Q: What is the target?

A: It is the mutator protein MutT from Hyphomicrobiales.

Q: The partner is a 63-residue minibinder, and these are the sequences.

Target: MPGIGTFPVVGVMALVVQDQRILMVRRTKAPDAGRWSFPAGKVELGEAIEAAALRELFEETRVRAAVCGITVVTDAITRSSSGAVQSHFAIFGALCQWAGGEPVAGDDATEARWISSAEMRSLDLALAFDVAGLAHAALAASLCG

Starting binder: MERYYLVRLEPDEDGVSPSTLIMTREQVERLLEEIGESDVRAERAVYHVDGRTIVLIRLIRRR

The two are predicted to dock like this:
């Protein structure tokens, strides 16, 4: 296998909604370190996309959820100053309904909170894709069942 | 029969990736209410393919 930056990585994120709020986490890694986005991570070899989304959700926040569906596709791409691609995540978003657990509140590794539309206006959101737009779409879809 | 819309969030800025979503009509209506129609320009196309109706909605949103 080639080593450095030769393939897109398959990513997942969990768009977990509950009581007109969406679960958000503060990123610890580049790009967008220190900015808010959704619980997310890599799909592991042999792992179904929905399972990956729930695994990352639990690892990062201790929250459990039921997947309503894979409803989002987006990308997070970073480039060097010369224009060369440094990283590419192709990301599936799972719309999820909360099923238990409360988010573990902050330490240096993870901050996780339920965020309303109003509260989101004051957050520094990740910039790789339209986090606010996806959050609004997930909130609009929260009555899927 | 429930219709599904392919919704594309189009950023106005370079370096921000577009996102594609699948939504019902009710969900699209709620989304437009949630984000405010003044903050969004919408473009719509309808395709009739092999007995299906596919509606594409592009929402061009400034971040």
């Amino acid at each position: 296998m080639p080593g450095i930056g030769t393939f897109p990585v398959v990513g997942v994120m969990a768009l977990v909604v509950q009581d007109q709020r969406i679960l958000m986490v503060r990123r610890t890694k580049a790009p967008d370190a220190g900015r808010w986005s959704f619980p997310a991570g890599k799909v592991e070899l042999g792992e179904a996309i929905e399972a990956a989304a729930l695994r990352e959700l639990f690892e990062e926040t201790r929250v459990r959820a039921a997947v309503c569906g894979i409803t989002v596709v987006t990308d997070a791409i970073t480039r060097s100053s010369s224009g060369a691609v440094q990283s590419h995540f192709a990301i599936f978003g799972a719309l999820c309904q909360w099923a238990g657990g409360e988010p573990v509140a902050g330490d240096d590794a993870t901050e996780a909170r339920w965020i309303s539309s109003a509260e989101m206006r004051s957050l520094d959101l990740a910039l790789a894709f339209d986090v606010a737009g996806l959050a609004h779409a997930a909130l609009a879809a929260s009555l899927c069942g | 029969m429930e219709r599904y819309y392919l919704v594309r969030l189009e950023p106005d800025e370079d370096g921000v990736s577009p996102s594609t979503l699948i939504m019902t009509r009710e969900q699209v209506e709620r989304l437009l209410e949630e984000i405010g129609e003044s903050d969004v320009r919408a473009e719509r196309a309808v395709y009739h393919v092999d007995g299906r109706t596919i509606v594409l909605i592009r929402l061009i949103r400034r971040r």

Which site on the target are we discussing?

A: A strand including Thr71 to Asp75, the neighbouring helix around Gly133 to Leu143, and the loop holding Phe129 and Asp130. All structures and outcomes here are model predictions, untested by experiment. Each step is compared with the parent, the best design so far.

Q: Does Ile22→Tyr disrupt the binder's association with the target?

A: No, predicted association is essentially unaffected. This puts an aromatic ring on the binder's second strand, but neither version settles into a reliable position on the target, so there are no contacts to compare. The starting design remains the parent.

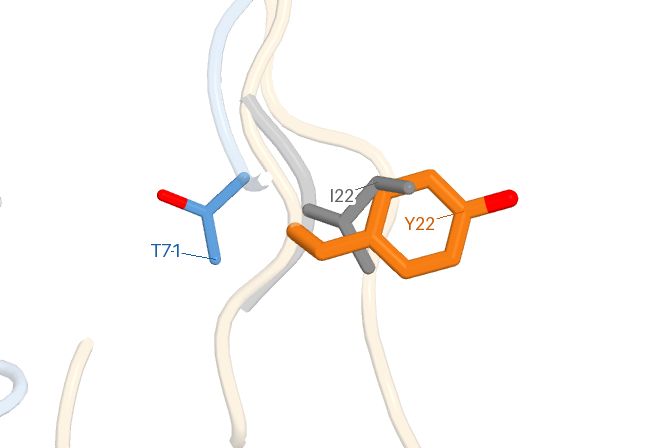
Ile22→Tyr near the target's Thr71, with the old side chain gray, the new one orange and the target's residues blue. Throughout, dashed lines are the polar contacts of just the one model drawn; the description keeps to bonds found in a majority of the models.

Q: How does Leu21→His with Arg30→His alter the way the binder recognises the target?

A: Predicted recognition is about the same. Histidines on the second strand and first helix leave the binder's placement as uncertain as before, and neither is carried forward.

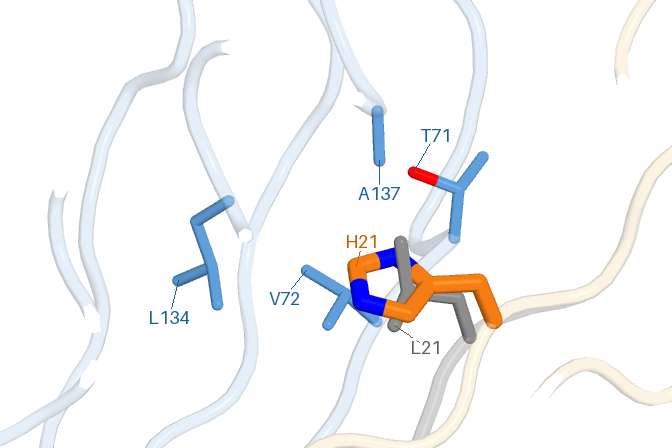
Leu21→His with the target's Thr71, Val72, Leu134 and Ala137.

Q: Before I put Ser17→Val on the order sheet, does it hurt binding?

A: Yes, predicted binding suffers. This binder loop residue trades a hydroxyl for a branched hydrocarbon. With no dependable docking before or after, contacts cannot explain the decline.

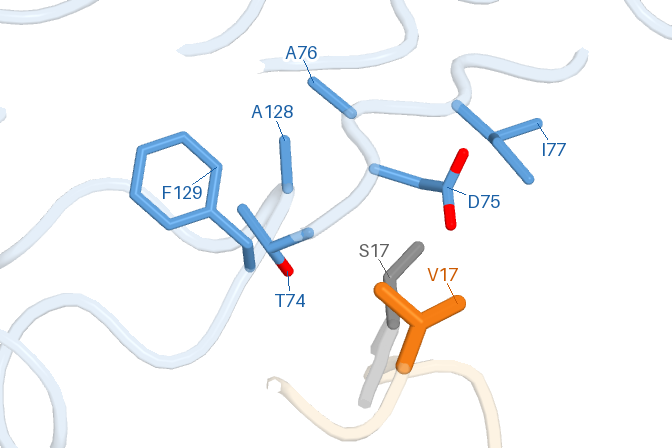
Ser17→Val with the target's Thr74, Asp75, Ala128 and Phe129.

Q: Would you keep the variant with Glu34→Leu and Ile35→Leu, or drop it?

A: Keep it as the new parent; predicted binding improves. The binder now takes a defined position, with both leucines of its first helix against the target's His136, and Leu34 also against Ala140. Replacing a charge with a nonpolar side chain plausibly suits this patch, though the two substitutions share the credit.

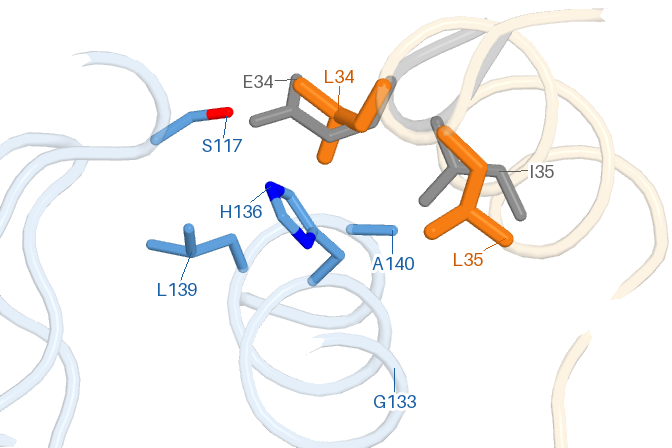
Glu34→Leu and Ile35→Leu with the target's His136, Leu139 and Ala140.

Q: Does Val16→Pro with Leu21→Phe disrupt association?

A: Yes, association is predicted to weaken. In the parent, the binder's Val16 rests on the target's Phe129, and its Leu21 on Val72 and Leu134. The variant has no clear placement. Proline may constrain the loop, or phenylalanine may be too bulky.

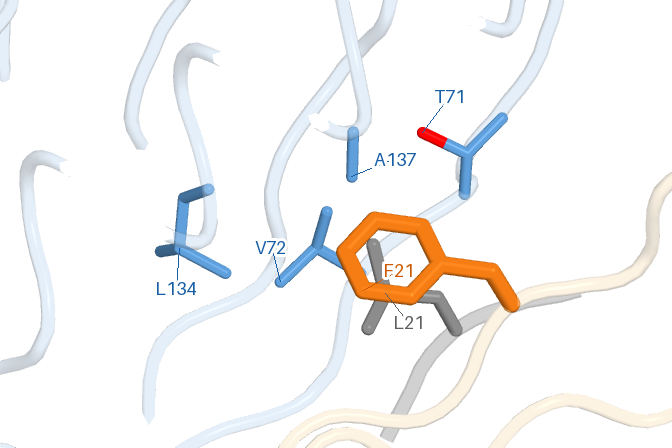
Leu21→Phe with the target's Thr71, Val72, Leu134 and Ala137.

Q: How does Ser17→Thr with Met23→Leu alter recognition?

A: Predicted recognition worsens sharply, and the docking becomes uncertain. The parent's Ser17 hydrogen-bonds to the target's backbone at Asp75 and Ala128, while Met23, on the second strand, lies against Ala137. Both replacements keep the general chemistry but add a branch, so shape may be the problem at either position.

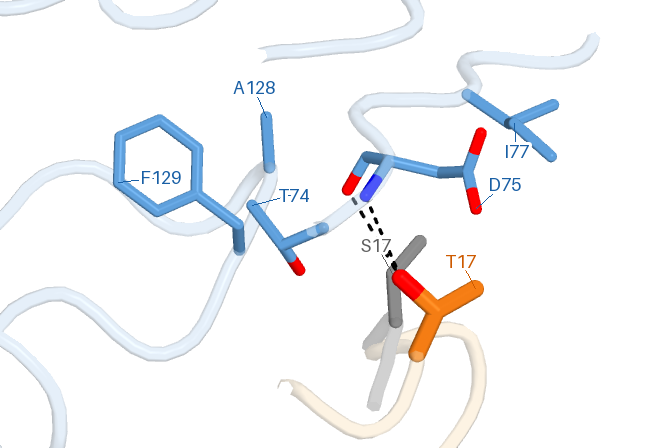
Ser17→Thr with the target's Thr74, Asp75, Ala128 and Phe129.

Q: Before I order Ser19→Phe with Leu21→Gln, does the pair hurt binding?

A: No, it is predicted to help, and this becomes the parent. On the second strand, Ser19 hydrogen-bonds to the target's Thr74 and touches Leu134. Phenylalanine gives up that bond but spreads over Val72, Gly133, Leu134 and Ala137, a nonpolar surface suited to a ring. Residue 21 leaves Val72 and Leu134 for Thr71.

The binder's Ser17 also exchanges its bonds with the target's backbone for one to the Asp75 side chain, and its Asp12 comes near the target's like-charged Asp130. The ring is an appealing explanation, but this step does not isolate it.

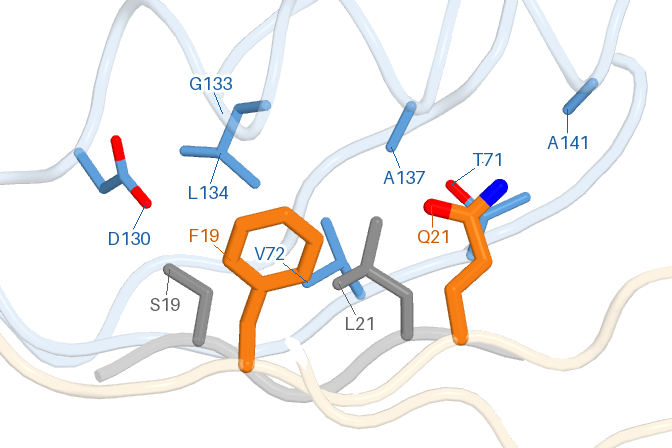
Ser19→Phe and Leu21→Gln with the target's Thr71, Val72, Gly133, Leu134 and Ala137.

Q: Would you keep or drop Phe19→Glu?

A: Drop it; predicted binding falls steeply, and the binder no longer docks convincingly. The substitution removes the ring from the target's Val72, Gly133, Leu134 and Ala137, and offers a carboxylate that is probably costly to bury there.

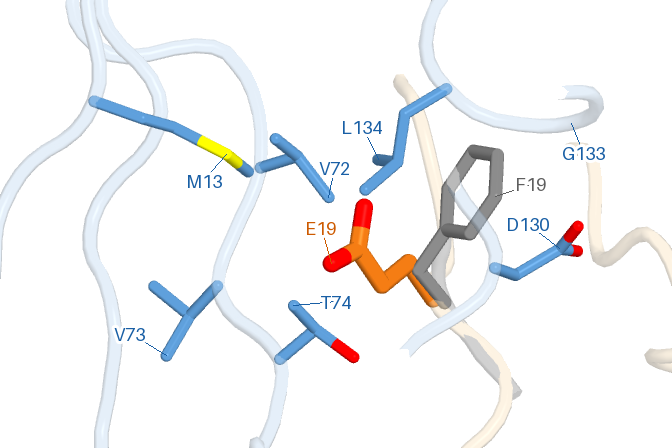
Phe19→Glu, laid onto the parent's pose, with the target's Val72, Asp130, Gly133 and Leu134.

Q: Does Ser17→Pro with Phe19→Ser disrupt association?

A: Yes, modelled association is weaker. Proline touches the target's Asp75 without hydrogen-bonding to it, and Ser19 retains only Leu134 from the ring's contacts. New hydrogen bonds, from the binder's backbone at Pro18 and Thr20 to the target's Thr74 and Val73, apparently do not compensate.

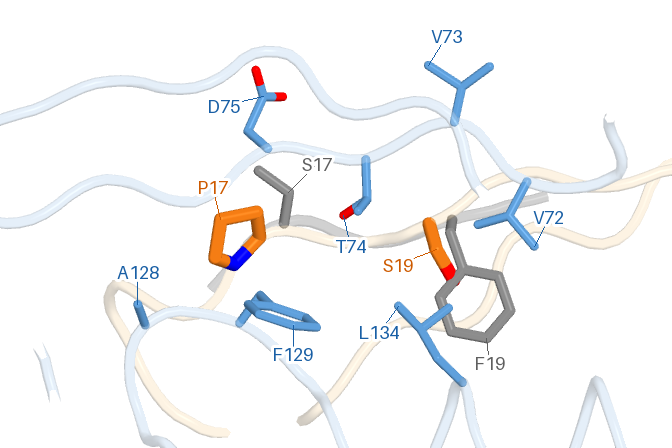
Ser17→Pro and Phe19→Ser with the target's Val72, Thr74, Asp75 and Leu134.

Q: How does Leu34→Gln alter recognition?

A: Recognition is predicted to be much worse. The parent's Leu34 nestles against the target's His136, Leu139 and Ala140, whereas the glutamine variant has no settled position. The side chains are similar in size, which suggests that nonpolar character matters here.

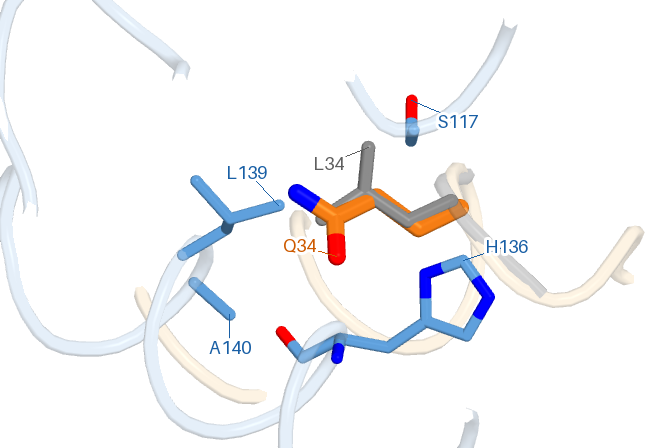
Leu34→Gln with the target's Ser117, His136, Leu139 and Ala140.

Q: Before Pro18→Asn with Leu34→Val goes on the order sheet, does it hurt binding?

A: Yes, predicted binding suffers badly, and the placement becomes unreliable. Pro18 only grazes the target's Thr74, but may shape the binder's loop. Valine is nonpolar, yet shorter than leucine and less comfortable in a helix, so it may fail to cover His136, Leu139 and Ala140. Either substitution could be responsible.

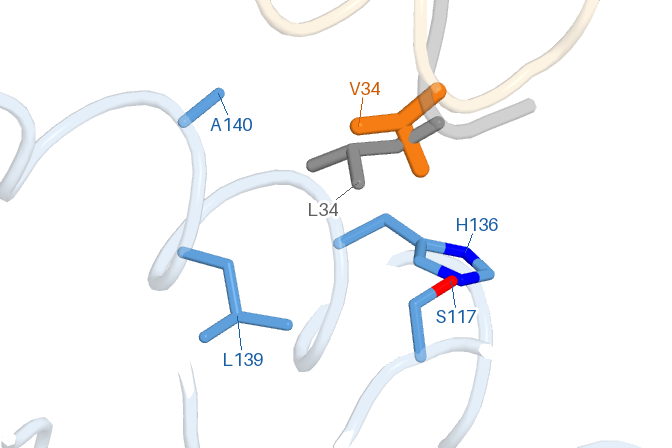
Leu34→Val, laid onto the parent's pose, with the target's His136, Leu139 and Ala140.

Q: Would you keep or drop Leu34→Glu with Leu35→Ile?

A: Drop it; predicted binding is far poorer. Restoring the starting residues removes both leucines from the target's His136, and the defined docking goes with them. Even with Phe19 present, the binder seems to need this helical contact.

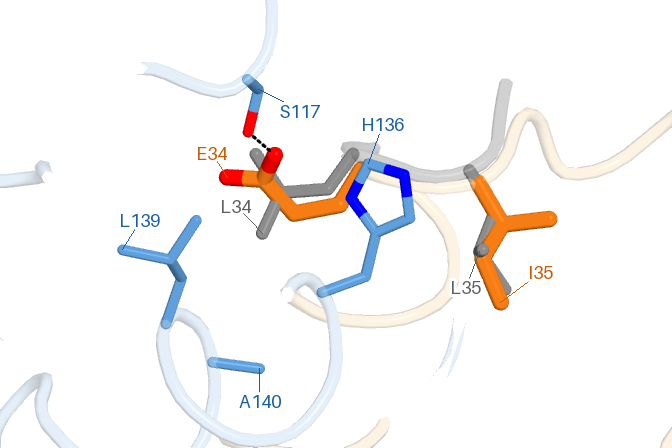
Leu34→Glu and Leu35→Ile with the target's His136, Leu139 and Ala140.

Q: Does Pro11→Leu disrupt association?

A: No, association is predicted to be strongly promoted, making this the parent. Pro11, on the first strand, only brushes the target's Asp130, while leucine lies against it. The binder's Phe19 now reaches Asp130 too, its Asp12 is no longer close to that like charge, and its Arg63 touches the target's Leu127 and hydrogen-bonds to its backbone. Since leucine is no obvious partner for aspartate, the gain may come largely from these surrounding adjustments.

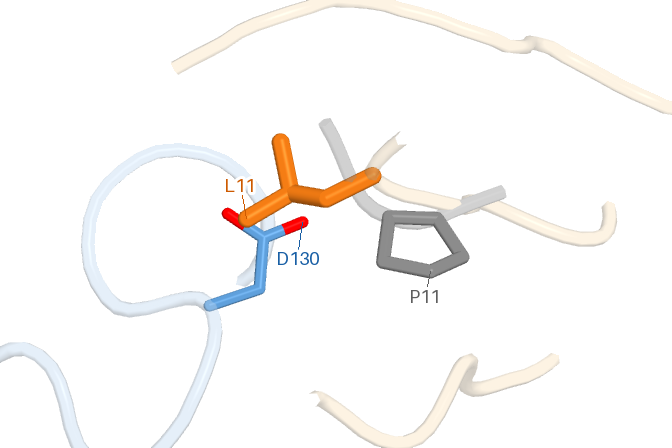
Pro11→Leu with the target's Asp130.

Q: How does Thr20→Tyr with Gln21→Met alter recognition?

A: Predicted recognition worsens greatly. Thr20 has only marginal contact with the target's Thr71 and Val72, whereas Tyr20 forms a backbone hydrogen bond with Val73. Met21 keeps Thr71 and adds Val72 and Ala137. The binder's Val16 loses touch with Asp130, but these mostly added contacts do not explain so large a decline.

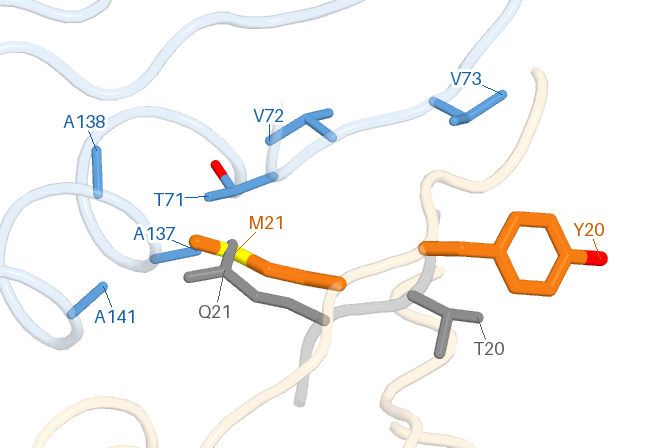
Thr20→Tyr and Gln21→Met with the target's Thr71, Val72, Val73 and Ala137.

Q: Before I order Phe19→Ser with Gln21→Met, does the pair hurt binding?

A: Yes, binding is expected to suffer. Ser19 bonds to the target's Thr74 and touches Leu134, but gives up Val72, Asp130, Gly133 and Ala137. Met21 moves from Thr71 onto Val72 and Leu134, perhaps filling part of the vacancy. The binder's Ser17 returns to its earlier bonds with the target's backbone, and its Arg63 loses the bond to Leu127.

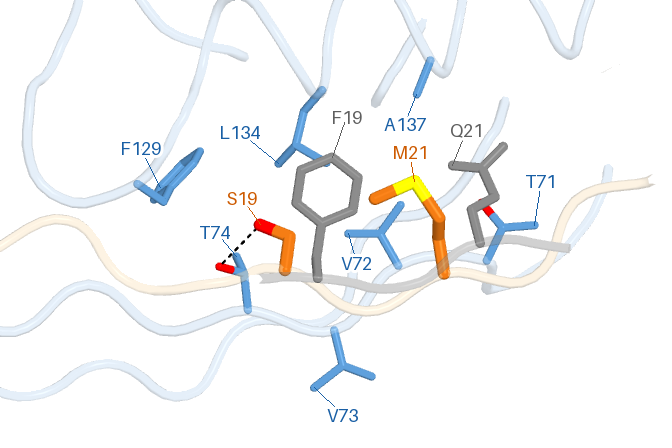
Phe19→Ser and Gln21→Met with the target's Val72, Thr74, Leu134 and Ala137.

Q: Would you keep or drop Gln21→Met alone?

A: Either way; predicted binding hardly shifts, so the parent keeps glutamine. Methionine trades the target's Thr71 for Val72 and Ala137, while the binder's Arg30 loses contact with Leu143. This tolerance points to the missing Phe19 as the main cost in the previous step.

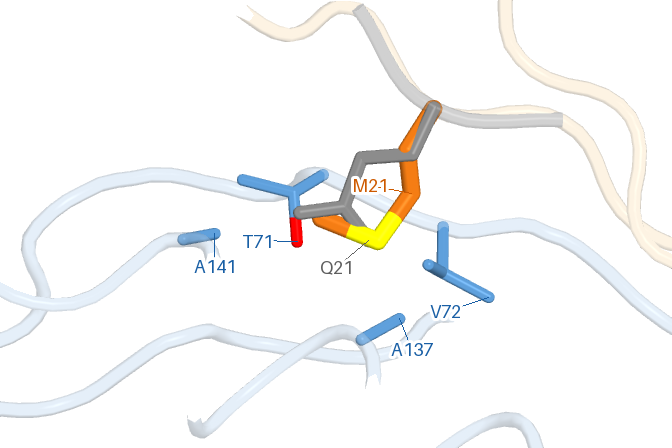
Gln21→Met with the target's Thr71, Val72, Ala137 and Ala141.

Q: Does Thr20→Tyr alone disrupt association?

A: Yes, predicted association is weaker, though less severely than with Met21 alongside. Both threonine and tyrosine merely skim the target's Thr71 and Val72, so contacts offer no explanation. Threonine may simply suit the binder's own strand better.

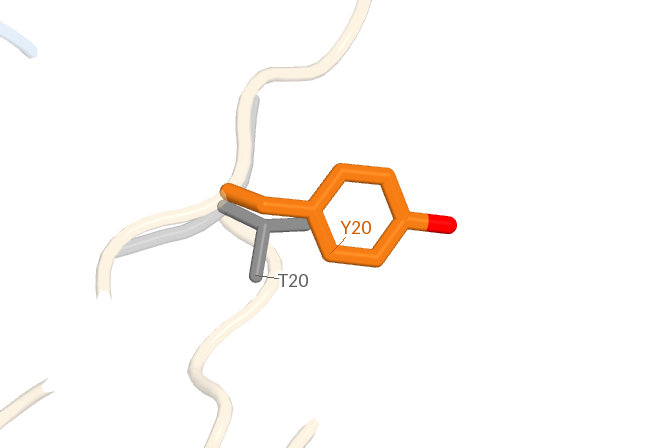
Thr20→Tyr, with no target residue close enough to be drawn.

Q: How does Ser17→Pro alone alter recognition?

A: Modelled recognition worsens, and serine stays. Both residues touch the target's Asp75, but only serine hydrogen-bonds to it. Losing that bond is a likely cost, and proline may also restrict the loop.

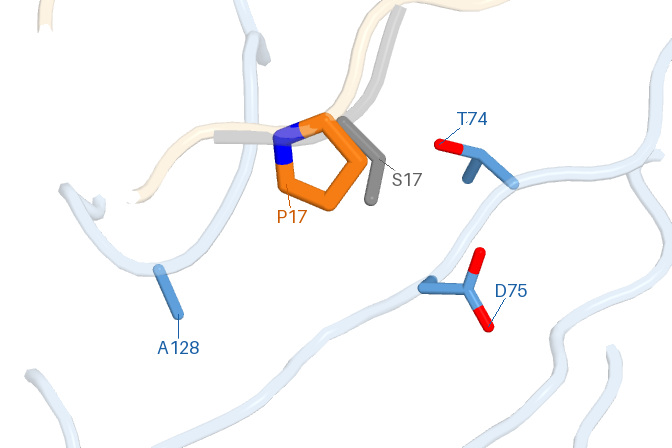
Ser17→Pro with the target's Thr74, Asp75 and Ala128.

Q: Which design comes out best overall?

A: The one carrying Pro11→Leu, Ser19→Phe, Leu21→Gln, Glu34→Leu and Ile35→Leu. It is predicted to bind far better than the starting design, with a confidently modelled interface.

Final binder: MERYYLVRLELDEDGVSPFTQIMTREQVERLLELLGESDVRAERAVYHVDGRTIVLIRLIRRR

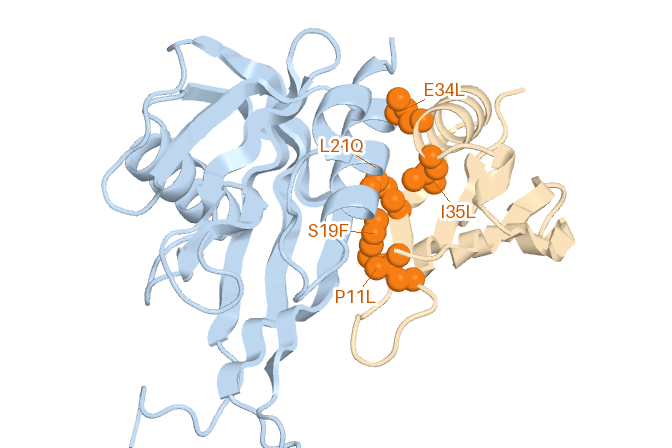
The whole final complex, with the target pale blue, the binder pale orange and the side chains that differ from the start as orange spheres.

Q: What does this target want from a binder?

A: The predictions favor nonpolar anchors on both a strand and a helix of the binder. Phe19 covers the target's Val72, Gly133, Leu134 and Ala137. Leu34 meets His136 and Ala140, with Leu35 and Leu31 also against His136, although Leu35 is never varied alone.

Around these anchors, they favor leucine over proline at binder position 11, beside the target's Asp130, and a small hydrogen-bonding serine at 17, facing Asp75. In the final model, the binder's Arg61 also forms a salt bridge with Asp130, and its Arg63 and Gln27 bond to the target's backbone at Leu127 and Ala141, though no substitution probes those residues. Position 21 accepts glutamine or methionine.

The predictions argue against glutamate or serine at binder position 19, polar or charged side chains at 34, proline at 17 and tyrosine at 20. They also hint that acidic binder residues are best kept away from the target's Asp130.